# Reading a helical binder against an acyl carrier protein

## The target and its site

The target is a bacterial acyl carrier protein, a member of the family that carries growing acyl chains between enzymes.

Target sequence: MMTAVEDRIYRVVSDIMGVPVGEINDESSPDTIAAWESLSHISLVLGLEAEFGISLDPEDVLEMLSVGLIKTILSEKVAA

Starting binder, a 73-residue minibinder: KKKKKIIKFYILLLIFLIIRYLFKNGNGESDEELLRDLVEADAQISDYLENHDDDDAIEFAVEIAIRIVRRRR

Folding the sequences together gives this model.
Amino acid sequence: MMTAVEDRIYRVVSDIMGVPVGEINDESSPDTIAAWESLSHISLVLGLEAEFGISLDPEDVLEMLSVGLIKTILSEKVAA
Amino acid sequence: KKKKKIIKFYILLLIFLIIRYLFKNGNGESDEELLRDLVEADAQISDYLENHDDDDAIEFAVEIAIRIVRRRR
Repeated sequence: MMTAVEDRIYRVVSDIMGVPVGEINDESSPDTIAAWESLSHISLVLGLEAEFGISLDPEDVLEMLSVGLIKTILSEKVAA
Repeated sequence: KKKKKIIKFYILLLIFLIIRYLFKNGNGESDEELLRDLVEADAQISDYLENHDDDDAIEFAVEIAIRIVRRRR
């Protein structure tokens, strides 16, 4: 079951990477999305921080390697 | 080639985190200015990796980050 947090993550990834939200899933990553590269990844980190009003520490940023991992990390940060 | 793409990905990410940490404790830098500096760094890293082995890339990344911070002070 998808949460509101997951919906918002999908929309931010879609917006930053230029990929329709319907093509995004937990396996989406820099390896599966061509537009997802080093610069756009940083844009995504900044966009997610702005969307949720949080600050991601370096450990979290380094582990945001796929949409699935991003969902896990942000669920922990937002739920607290 | 895949190895170099992954290495560049993490090097640029490392530079981003170093700069944010240093500016968080000193002079502020807007996200727009940070992204502009990172575009420049990305090009330098790509050029460096074409001419060098990846073993020295982390030291190069740290030097870029320090140069950016010093330029802003």

The target's site is mostly greasy. Leu39, Ile42, Val45, Leu46, Val61 and Leu62 offer hydrophobic side chains, joined by Pro58 and Leu65. Around them sit polar and charged residues: Ser38, His41, and the acids Glu37 and Glu49. The binder covers this surface with helix 1 and, beside it, helix 2.

Both the structures and the predicted changes in binding come from computation, not from measurement. Each step makes one or more replacements in the incumbent, the best design so far, and compares the result with it. Try to answer each question before reading on.

## The middle of helix 1 and target Glu49

Q: Step 1 applies p.Phe16His + p.Arg20Phe + p.Leu35Arg. In the starting design, binder Phe16 lies against target Ile42, Val45 and Leu46, Arg20 forms a salt bridge with target Glu49, and Leu35 on helix 2 touches target Leu46. How does the new design compare?

A: It is expected to be a much weaker binder, and the starting design remains the incumbent. The model finds no reliable placement, so there are no new contacts to read. A plausible reason is that polar or charged groups replace two greasy contacts while the partner of Glu49 disappears; the step cannot separate these effects.

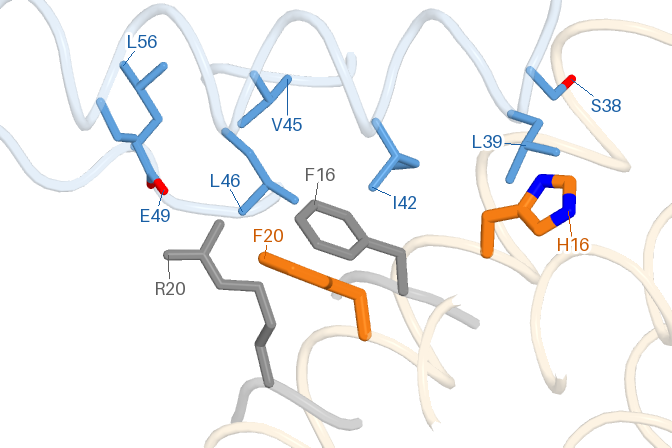
Close-up of p.Phe16His and p.Arg20Phe, with the old side chains in gray, the new ones in orange, and target residues Ser38, Leu39, Ile42, Val45, Leu46, Glu49 and Leu56 in blue. Only one of the repeated predictions is pictured each time, with dashes for its possible hydrogen bonds; a bond that most other predictions lack is treated as absent in the text.

Q: Step 2 applies p.Leu13Phe + p.Leu38Thr. Binder Leu13 sits against target His41, Val61 and Leu62, and Leu38 on helix 2 meets target Ile42. Does a bigger ring at one position make up for a more polar side chain at the other?

A: Apparently not: this design, too, is expected to be a much weaker binder, and it is set aside. Its pose is not dependable enough to show contacts. Perhaps the ring is too bulky for position 13, or threonine too polar beside Ile42, but the pair is only tested together.

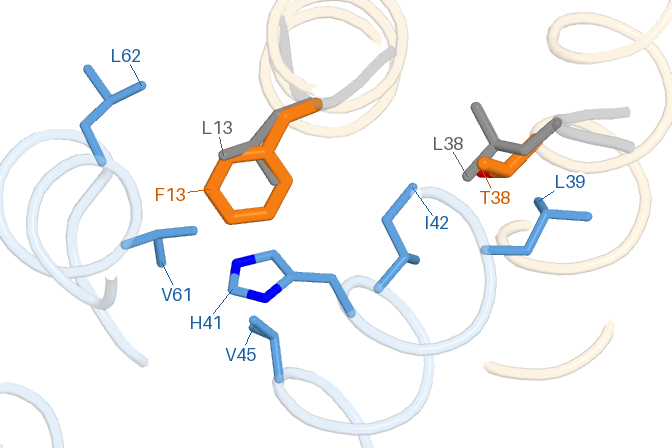
Close-up of p.Leu13Phe and p.Leu38Thr, with target residues Leu39, His41, Ile42, Val45, Val61 and Leu62.

Q: Step 3 applies p.Arg20His + p.Asp31Phe + p.Val39Met. Arg20 holds its salt bridge to target Glu49, while binder Asp31 and Val39, both on helix 2, touch target Leu46 and Leu39 respectively. What happens to binding?

A: The result is expected to be a weaker binder, and the incumbent stands. His20 still hydrogen-bonds to Glu49, and Phe31 and Met39 keep their predecessors' neighbors. Binder Tyr21 even gains contacts with target Leu56 and Pro58, but Leu35 loses Leu46. One possible reason is that histidine, often uncharged, answers Glu49 less well than arginine does.

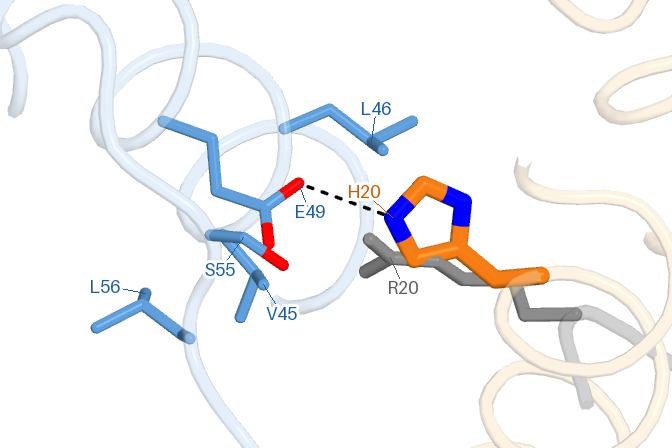
Close-up of p.Arg20His, with target residues Val45, Leu46, Glu49, Ser55 and Leu56.

## Around target His41 and Ser38

Q: Step 4 applies p.Leu13Ile + p.Arg73Gln. Leu13 touches target His41, Val61 and Leu62; Arg73, at the binder's tail, has no steady contact with the target. Does such a modest change of shape matter?

A: This design is expected to be a stronger binder and becomes the incumbent, carrying both replacements forward. Oddly, Ile13 retains only the His41 contact, and Gln73 still touches nothing. The contacts do not explain the gain, though a side chain branched close to the helix may suit this spot better.

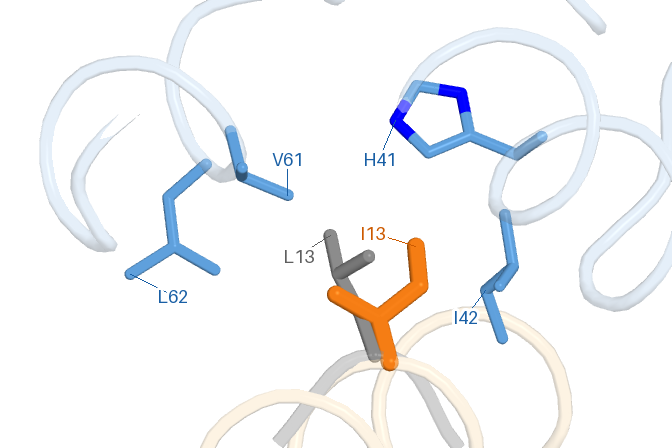
Close-up of p.Leu13Ile, with target residues His41, Ile42, Val61 and Leu62.

Q: Step 5 applies p.Phe9Leu + p.Arg20Lys + p.Leu38Val. Binder Phe9 spreads over target Pro30, Glu37, Ser38 and His41; Arg20 pairs with Glu49; Leu38 meets Ile42. Every replacement keeps the general character of the original. Is that enough?

A: No, a weaker binder is expected, and none of the three is kept. Leu9 reaches only Ser38 and His41, while Lys20 preserves the salt bridge and Val38 still touches Ile42. Binder Lys5 gains hydrogen bonds to the backbone of target Pro30 and Trp36, but binder Asp31 loses Leu46. The smaller, non-aromatic side chain at position 9 probably covers less of the target.

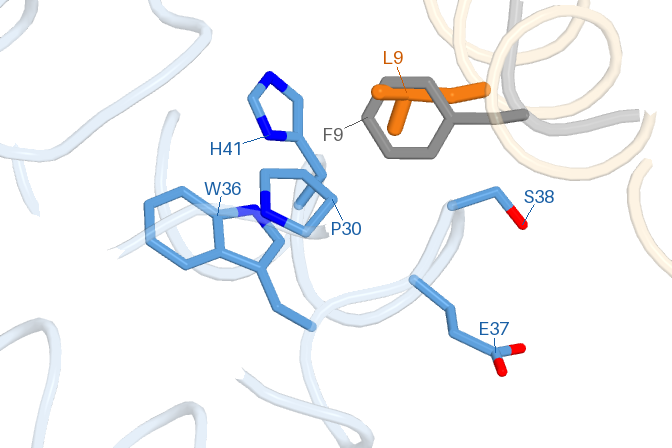
Close-up of p.Phe9Leu, with target residues Pro30, Trp36, Glu37, Ser38 and His41.

Q: Step 6 applies p.Leu12Val + p.Ile13Pro. Binder Leu12 contacts target Ser38, Leu39 and Ile42, and Ile13 contacts His41. Both positions lie within helix 1. What should a proline do here?

A: The pair is expected to be a weaker binder, so the incumbent is unchanged. Val12 keeps only Ser38, Pro13 moves to Ile42, and Phe9 loses Ser38. Binder Asp42 now hydrogen-bonds to Ser38, although it also sits near the like-charged Glu37. Proline commonly disturbs helices, which may be the cost, but the valine changes at the same time.

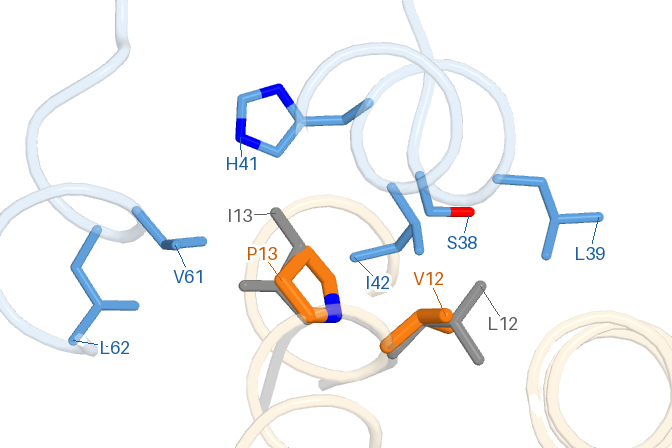
Close-up of p.Ile13Pro and p.Leu12Val, with target residues Ser38, Leu39, His41, Ile42, Val61 and Leu62.

Q: Step 7 applies p.Phe9Asn + p.Arg20Lys + p.Asp31Glu. Phe9 again starts with its four neighbors, Pro30, Glu37, Ser38 and His41, while Arg20 bridges to Glu49 and binder Asp31 touches Leu46. Can a polar side chain hold position 9?

A: The prediction is a much weaker binder, and the design is dropped. Asn9 gains a hydrogen bond to Ser38 but touches nothing else. Lys20 and Glu31 preserve the contacts at their positions. The likeliest loss is therefore the broad aromatic surface of phenylalanine, which one polar contact does not replace.

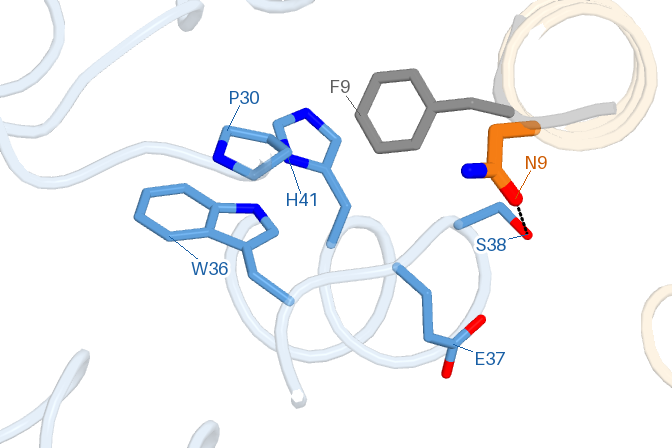
Close-up of p.Phe9Asn, with target residues Pro30, Trp36, Glu37, Ser38 and His41.

## The greasy faces of helix 1 and helix 2

Q: Step 8 applies p.Leu17Arg + p.Leu38Glu. Binder Leu17 sits among target Pro58, Val61 and Leu62; Leu38 faces Ile42. What follows when both become charged?

A: A much weaker binder is expected, and the incumbent stays. The modelled complex is too uncertain to give contacts. Putting charge against hydrophobic neighbors is a reasonable explanation, without showing which position costs more.

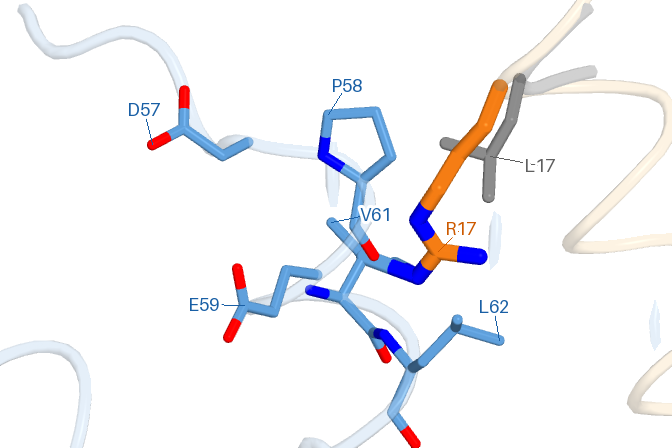
Close-up of p.Leu17Arg, with target residues Asp57, Pro58, Glu59, Val61 and Leu62.

Q: Step 9 applies p.Phe16Leu + p.Leu38Phe. Phe16 fills the space by Ile42, Val45 and Leu46, and Leu38 touches Ile42. The step moves an aromatic ring from one helix to the other, with everything still hydrophobic. Is the exchange neutral?

A: Far from it: the design is expected to be a much weaker binder and is not carried forward. Again no trustworthy arrangement emerges. Greasiness alone seems insufficient; size and shape at each position probably matter too.

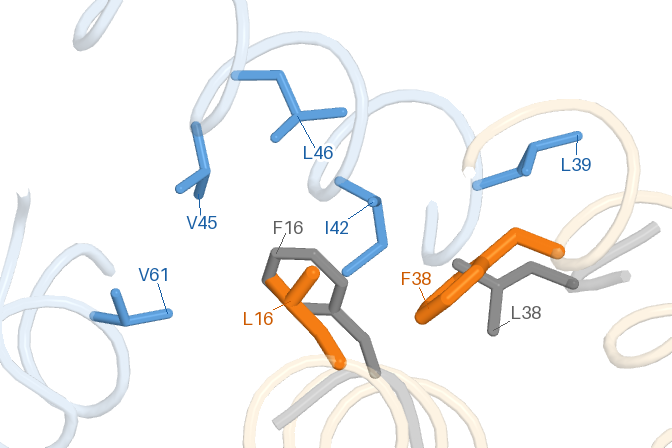
Close-up of p.Phe16Leu and p.Leu38Phe, with target residues Leu39, Ile42, Val45, Leu46 and Val61.

Q: Step 10 applies p.Leu35Val + p.Leu38Ile. On helix 2, Leu35 reaches target Leu46 and Leu38 reaches Ile42. How much do these small reshapings cost?

A: They yield what is expected to be a weaker binder, and the incumbent keeps its leucines. Val35 makes only marginal contact with Leu46, and binder Asp31 loses that same residue, while Ile38 still meets Ile42. Valine's shorter side chain may leave Leu46 less covered.

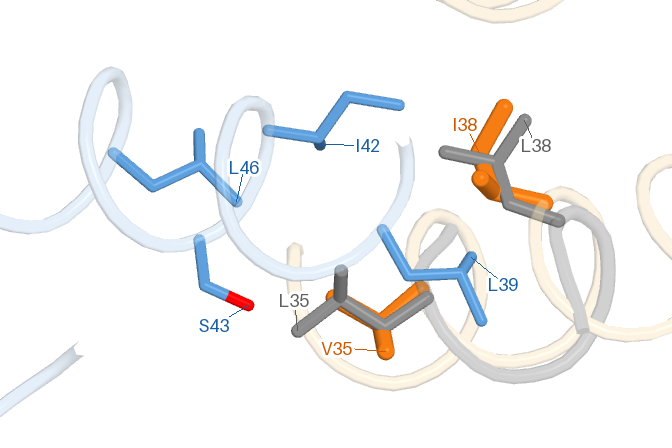
Close-up of p.Leu38Ile and p.Leu35Val, with target residues Leu39, Ile42, Ser43 and Leu46.

Q: Step 11 applies p.Phe16Leu + p.Leu17Glu + p.Leu35Glu. The originals cover, in turn, Ile42, Val45 and Leu46; Pro58, Val61 and Leu62; and Leu46 again. What do two new acids do here?

A: The design is expected to be a much weaker binder, and it is discarded. No contacts can be read with confidence. Negative charge is a poor match for greasy surface, and target Glu49 nearby may add repulsion, though the smaller residue at 16 could also contribute.

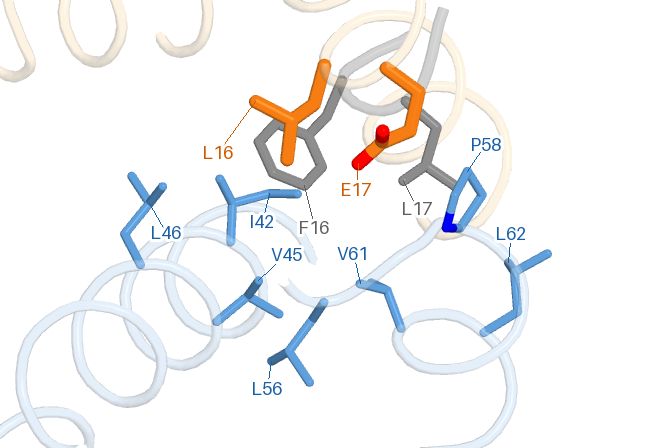
Close-up of p.Leu17Glu and p.Phe16Leu, with target residues Ile42, Val45, Leu46, Leu56, Pro58, Val61 and Leu62.

Q: Step 12 applies p.Tyr10Lys + p.Phe16Tyr. In the incumbent, binder Tyr10 only grazes target Leu65, whereas Phe16 has its full set of Ile42, Val45 and Leu46. Does adding one hydroxyl to that ring matter?

A: Together the two are expected to make a weaker binder, so neither is adopted. Lys10 has no steady contact, and Tyr16 loses Val45. Binder Tyr21 gains contacts with target Leu56, Asp57 and Pro58, without rescuing the prediction. The added polarity at position 16 may be unwelcome among hydrophobic side chains.

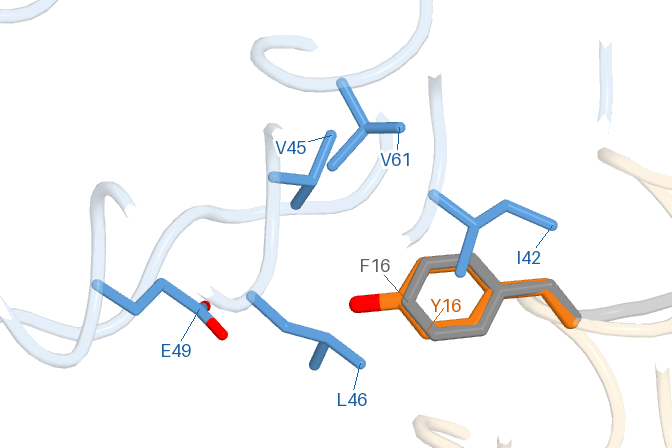
Close-up of p.Phe16Tyr, with target residues Ile42, Val45, Leu46, Glu49 and Val61.

Q: Step 13 applies p.Leu17Lys + p.Arg20Pro. Leu17 touches Pro58, Val61 and Leu62; Arg20 bridges to Glu49. What is left once both are gone?

A: Little that the model can place: a much weaker binder is expected, and the incumbent holds. Charge enters a greasy patch, the salt bridge cannot form, and proline may disturb the helix. Any of these could be responsible.

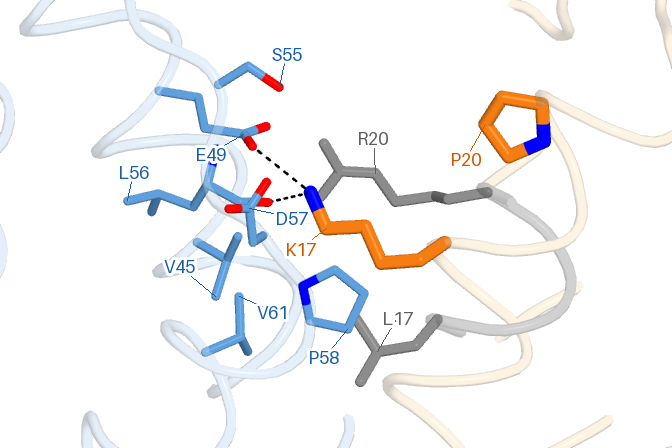
Close-up of p.Leu17Lys and p.Arg20Pro, with target residues Val45, Glu49, Ser55, Leu56, Asp57, Pro58 and Val61.

## Helix 2, target Ser38 and the outer surface

Q: Step 14 applies p.Leu12Val + p.Asp31Asn + p.Ser46Asp. Leu12 contacts Ser38, Leu39 and Ile42; binder Asp31 touches Leu46; Ser46 has no steady contact. The valine has appeared before, beside a proline. How does it fare in this company?

A: This time the design is expected to be a stronger binder, and it becomes the incumbent with all three replacements. Val12 keeps only Ser38, Asn31 keeps Leu46, and Asp46 touches nothing. Binder Asp42 gains a hydrogen bond to Ser38 despite lying near Glu37, while Val39 loses Leu39. Removing a negative charge at position 31 may help against an acidic target, but the credit cannot be divided.

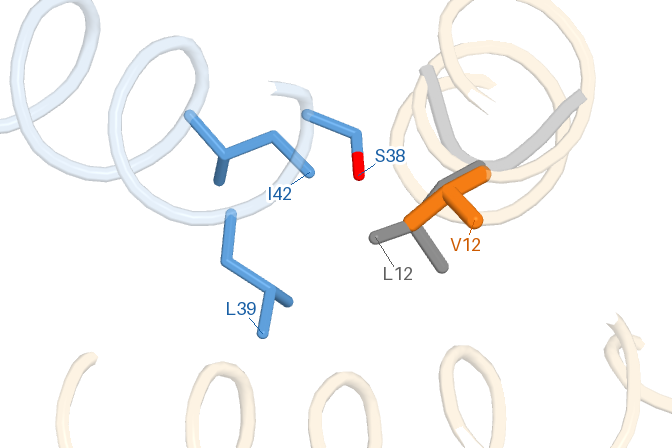
Close-up of p.Leu12Val, with target residues Ser38, Leu39 and Ile42.

Q: Step 15 applies p.Lys1Ser + p.Lys2Arg + p.Asp56Glu. None of the original residues has a steady contact with the target. Can replacements out here shift the prediction?

A: They can: a stronger binder is expected, and all three enter the incumbent. The only new contact is a faint one between binder Arg2 and target Asp31. Those opposite charges may help a little, but the contacts do not really account for the gain.

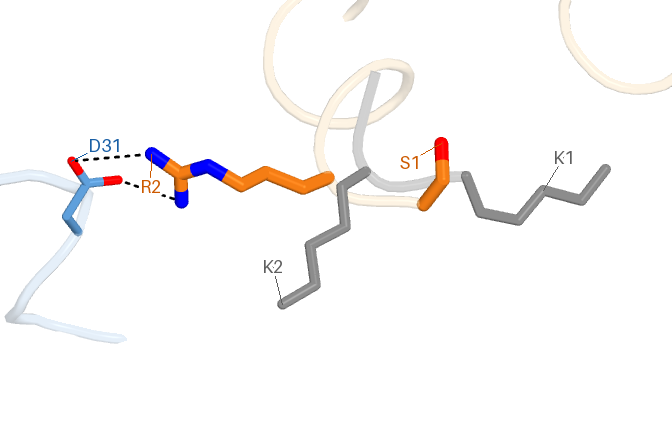
Close-up of p.Lys2Arg and p.Lys1Ser, with target residue Asp31.

Q: Step 16 applies p.Val12Ala + p.Asp42Ser. Val12 touches Ser38. Binder Asp42 hydrogen-bonds to Ser38 and touches Leu39, but lies close to the like-charged Glu37. Does removing that charge pay off?

A: It does not in this pairing, which is expected to be a much weaker binder; the incumbent is retained. Ala12 still reaches Ser38, but Ser42 keeps only Leu39. Tyr10 loses Leu62 and Ile13 loses Ile42, while binder Leu34 gains Leu46. The two smaller side chains may simply fill less space.

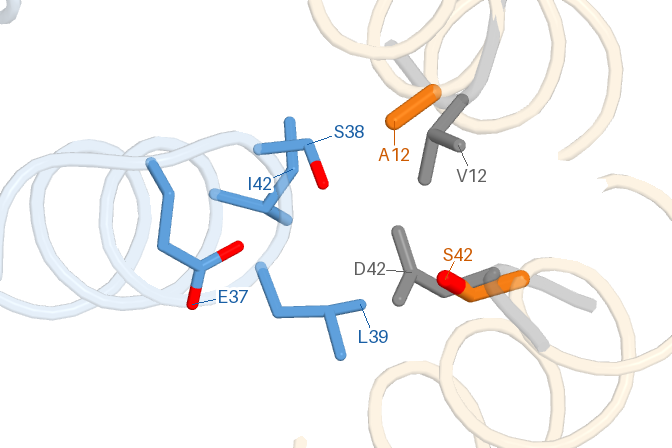
Close-up of p.Asp42Ser and p.Val12Ala, with target residues Glu37, Ser38, Leu39 and Ile42.

Q: Step 17 applies p.Tyr10Trp + p.Ile13Leu + p.Leu17Phe. Tyr10 now touches Leu62, Ile13 touches His41 and Ile42, and Leu17 holds Pro58, Val61 and Leu62. Is more hydrophobic bulk better?

A: On the contrary, a weaker binder is expected, and nothing is carried over. Yet no listed contact is lost: Trp10 adds Leu65, Leu13 adds Val61, and Phe17 keeps all three neighbors. The contact list does not explain the drop; crowding is one possibility.

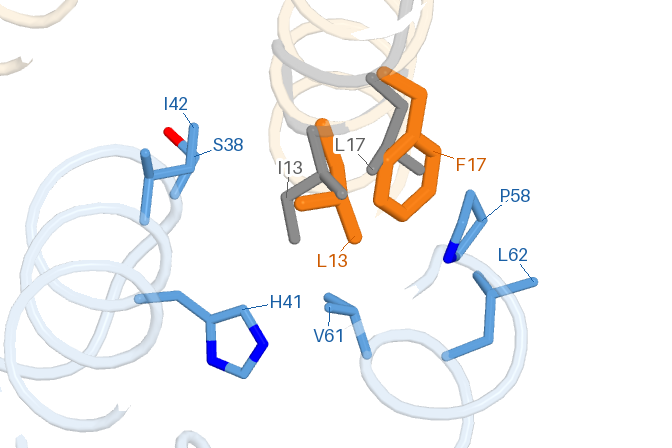
Close-up of p.Ile13Leu and p.Leu17Phe, with target residues Ser38, His41, Ile42, Pro58, Val61 and Leu62.

Q: Step 18 applies p.Lys5Arg + p.Asp37Ala + p.Asp42Glu. Binder Lys5 and Asp37 have no steady contact, while Asp42 has its hydrogen bond to Ser38, its contact with Leu39 and its uneasy closeness to Glu37. What does a longer acid change?

A: Very little: the design is expected to bind about as well, and the incumbent is kept. Glu42 touches only Leu39, losing both the hydrogen bond and the nearby like charge. Those two losses may roughly cancel.

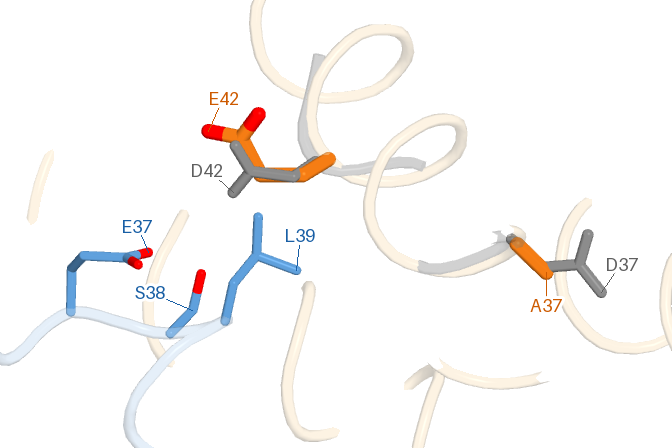
Close-up of p.Asp42Glu and p.Asp37Ala, with target residues Glu37, Ser38 and Leu39.

Q: Step 19 applies p.Lys8Arg + p.Tyr10Phe + p.Asp42Glu. Lys8 lightly brushes Ser38, Tyr10 touches Leu62, and Asp42 has the contacts just described. Does the same acid behave differently in new company?

A: In contacts, yes; in predicted binding, hardly. The design is expected to be neither clearly stronger nor weaker, and the incumbent stays. Glu42 keeps the hydrogen bond, Leu39 and the closeness to Glu37. Phe10 adds Leu65, as does Phe9, and Arg8 still only brushes Ser38. These conservative changes probably preserve most of the chemistry.

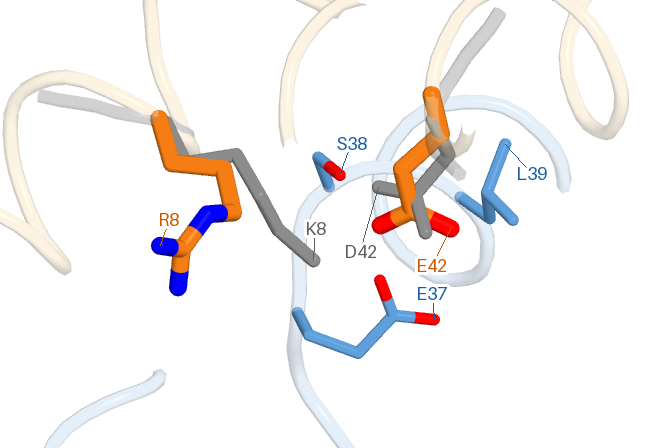
Close-up of p.Asp42Glu and p.Lys8Arg, with target residues Glu37, Ser38 and Leu39.

## The whole complex

The best design overall is the incumbent from step 15. Relative to the start it carries p.Lys1Ser + p.Lys2Arg + p.Leu12Val + p.Leu13Ile + p.Asp31Asn + p.Ser46Asp + p.Asp56Glu + p.Arg73Gln, and it is expected to be a much stronger binder than the starting design.

Final binder sequence: SRKKKIIKFYIVILIFLIIRYLFKNGNGESNEELLRDLVEADAQIDDYLENHDDDEAIEFAVEIAIRIVRRRQ

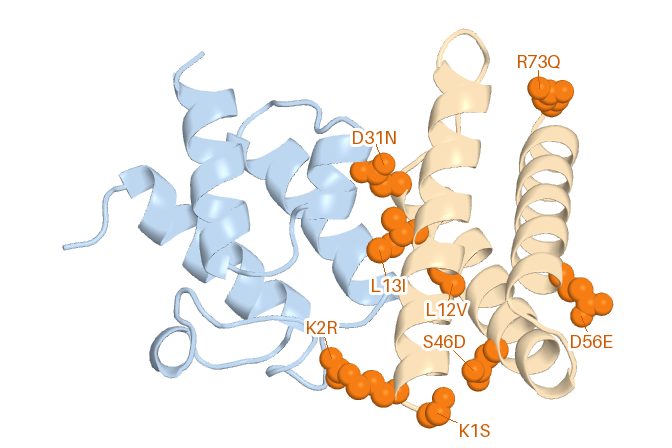
The whole final complex, with the target in pale blue, the binder in pale orange, and the side chains that differ from the start as orange spheres.

## What this target wants from a binder

The predictions favor a hydrophobic ridge along helix 1. Phe9 and Phe16 look best as phenylalanine: every replacement tried at either position belongs to a design predicted to be weaker. Leu17 suits the patch formed by target Pro58, Val61 and Leu62; designs with arginine, lysine or glutamate there fare much worse, and the one with phenylalanine is also weaker. Position 13 favors isoleucine, while position 12 accepts valine in the best design.

Arg20 is the charged exception, answering target Glu49. Lysine keeps the salt bridge, yet appears only in weaker combinations, so its own effect is unknown. On helix 2, Leu35 and Leu38 are best left as leucine, since no design with a replacement at either improves. Asparagine is favored at 31, and at 42 aspartate and glutamate appear interchangeable.

What to avoid is charge facing the greasy patch, proline within helix 1, and the assumption that more bulk or more contacts means better binding. Most replacements are tested in groups, so these remain leanings of a model about positions, not proven effects of single residues.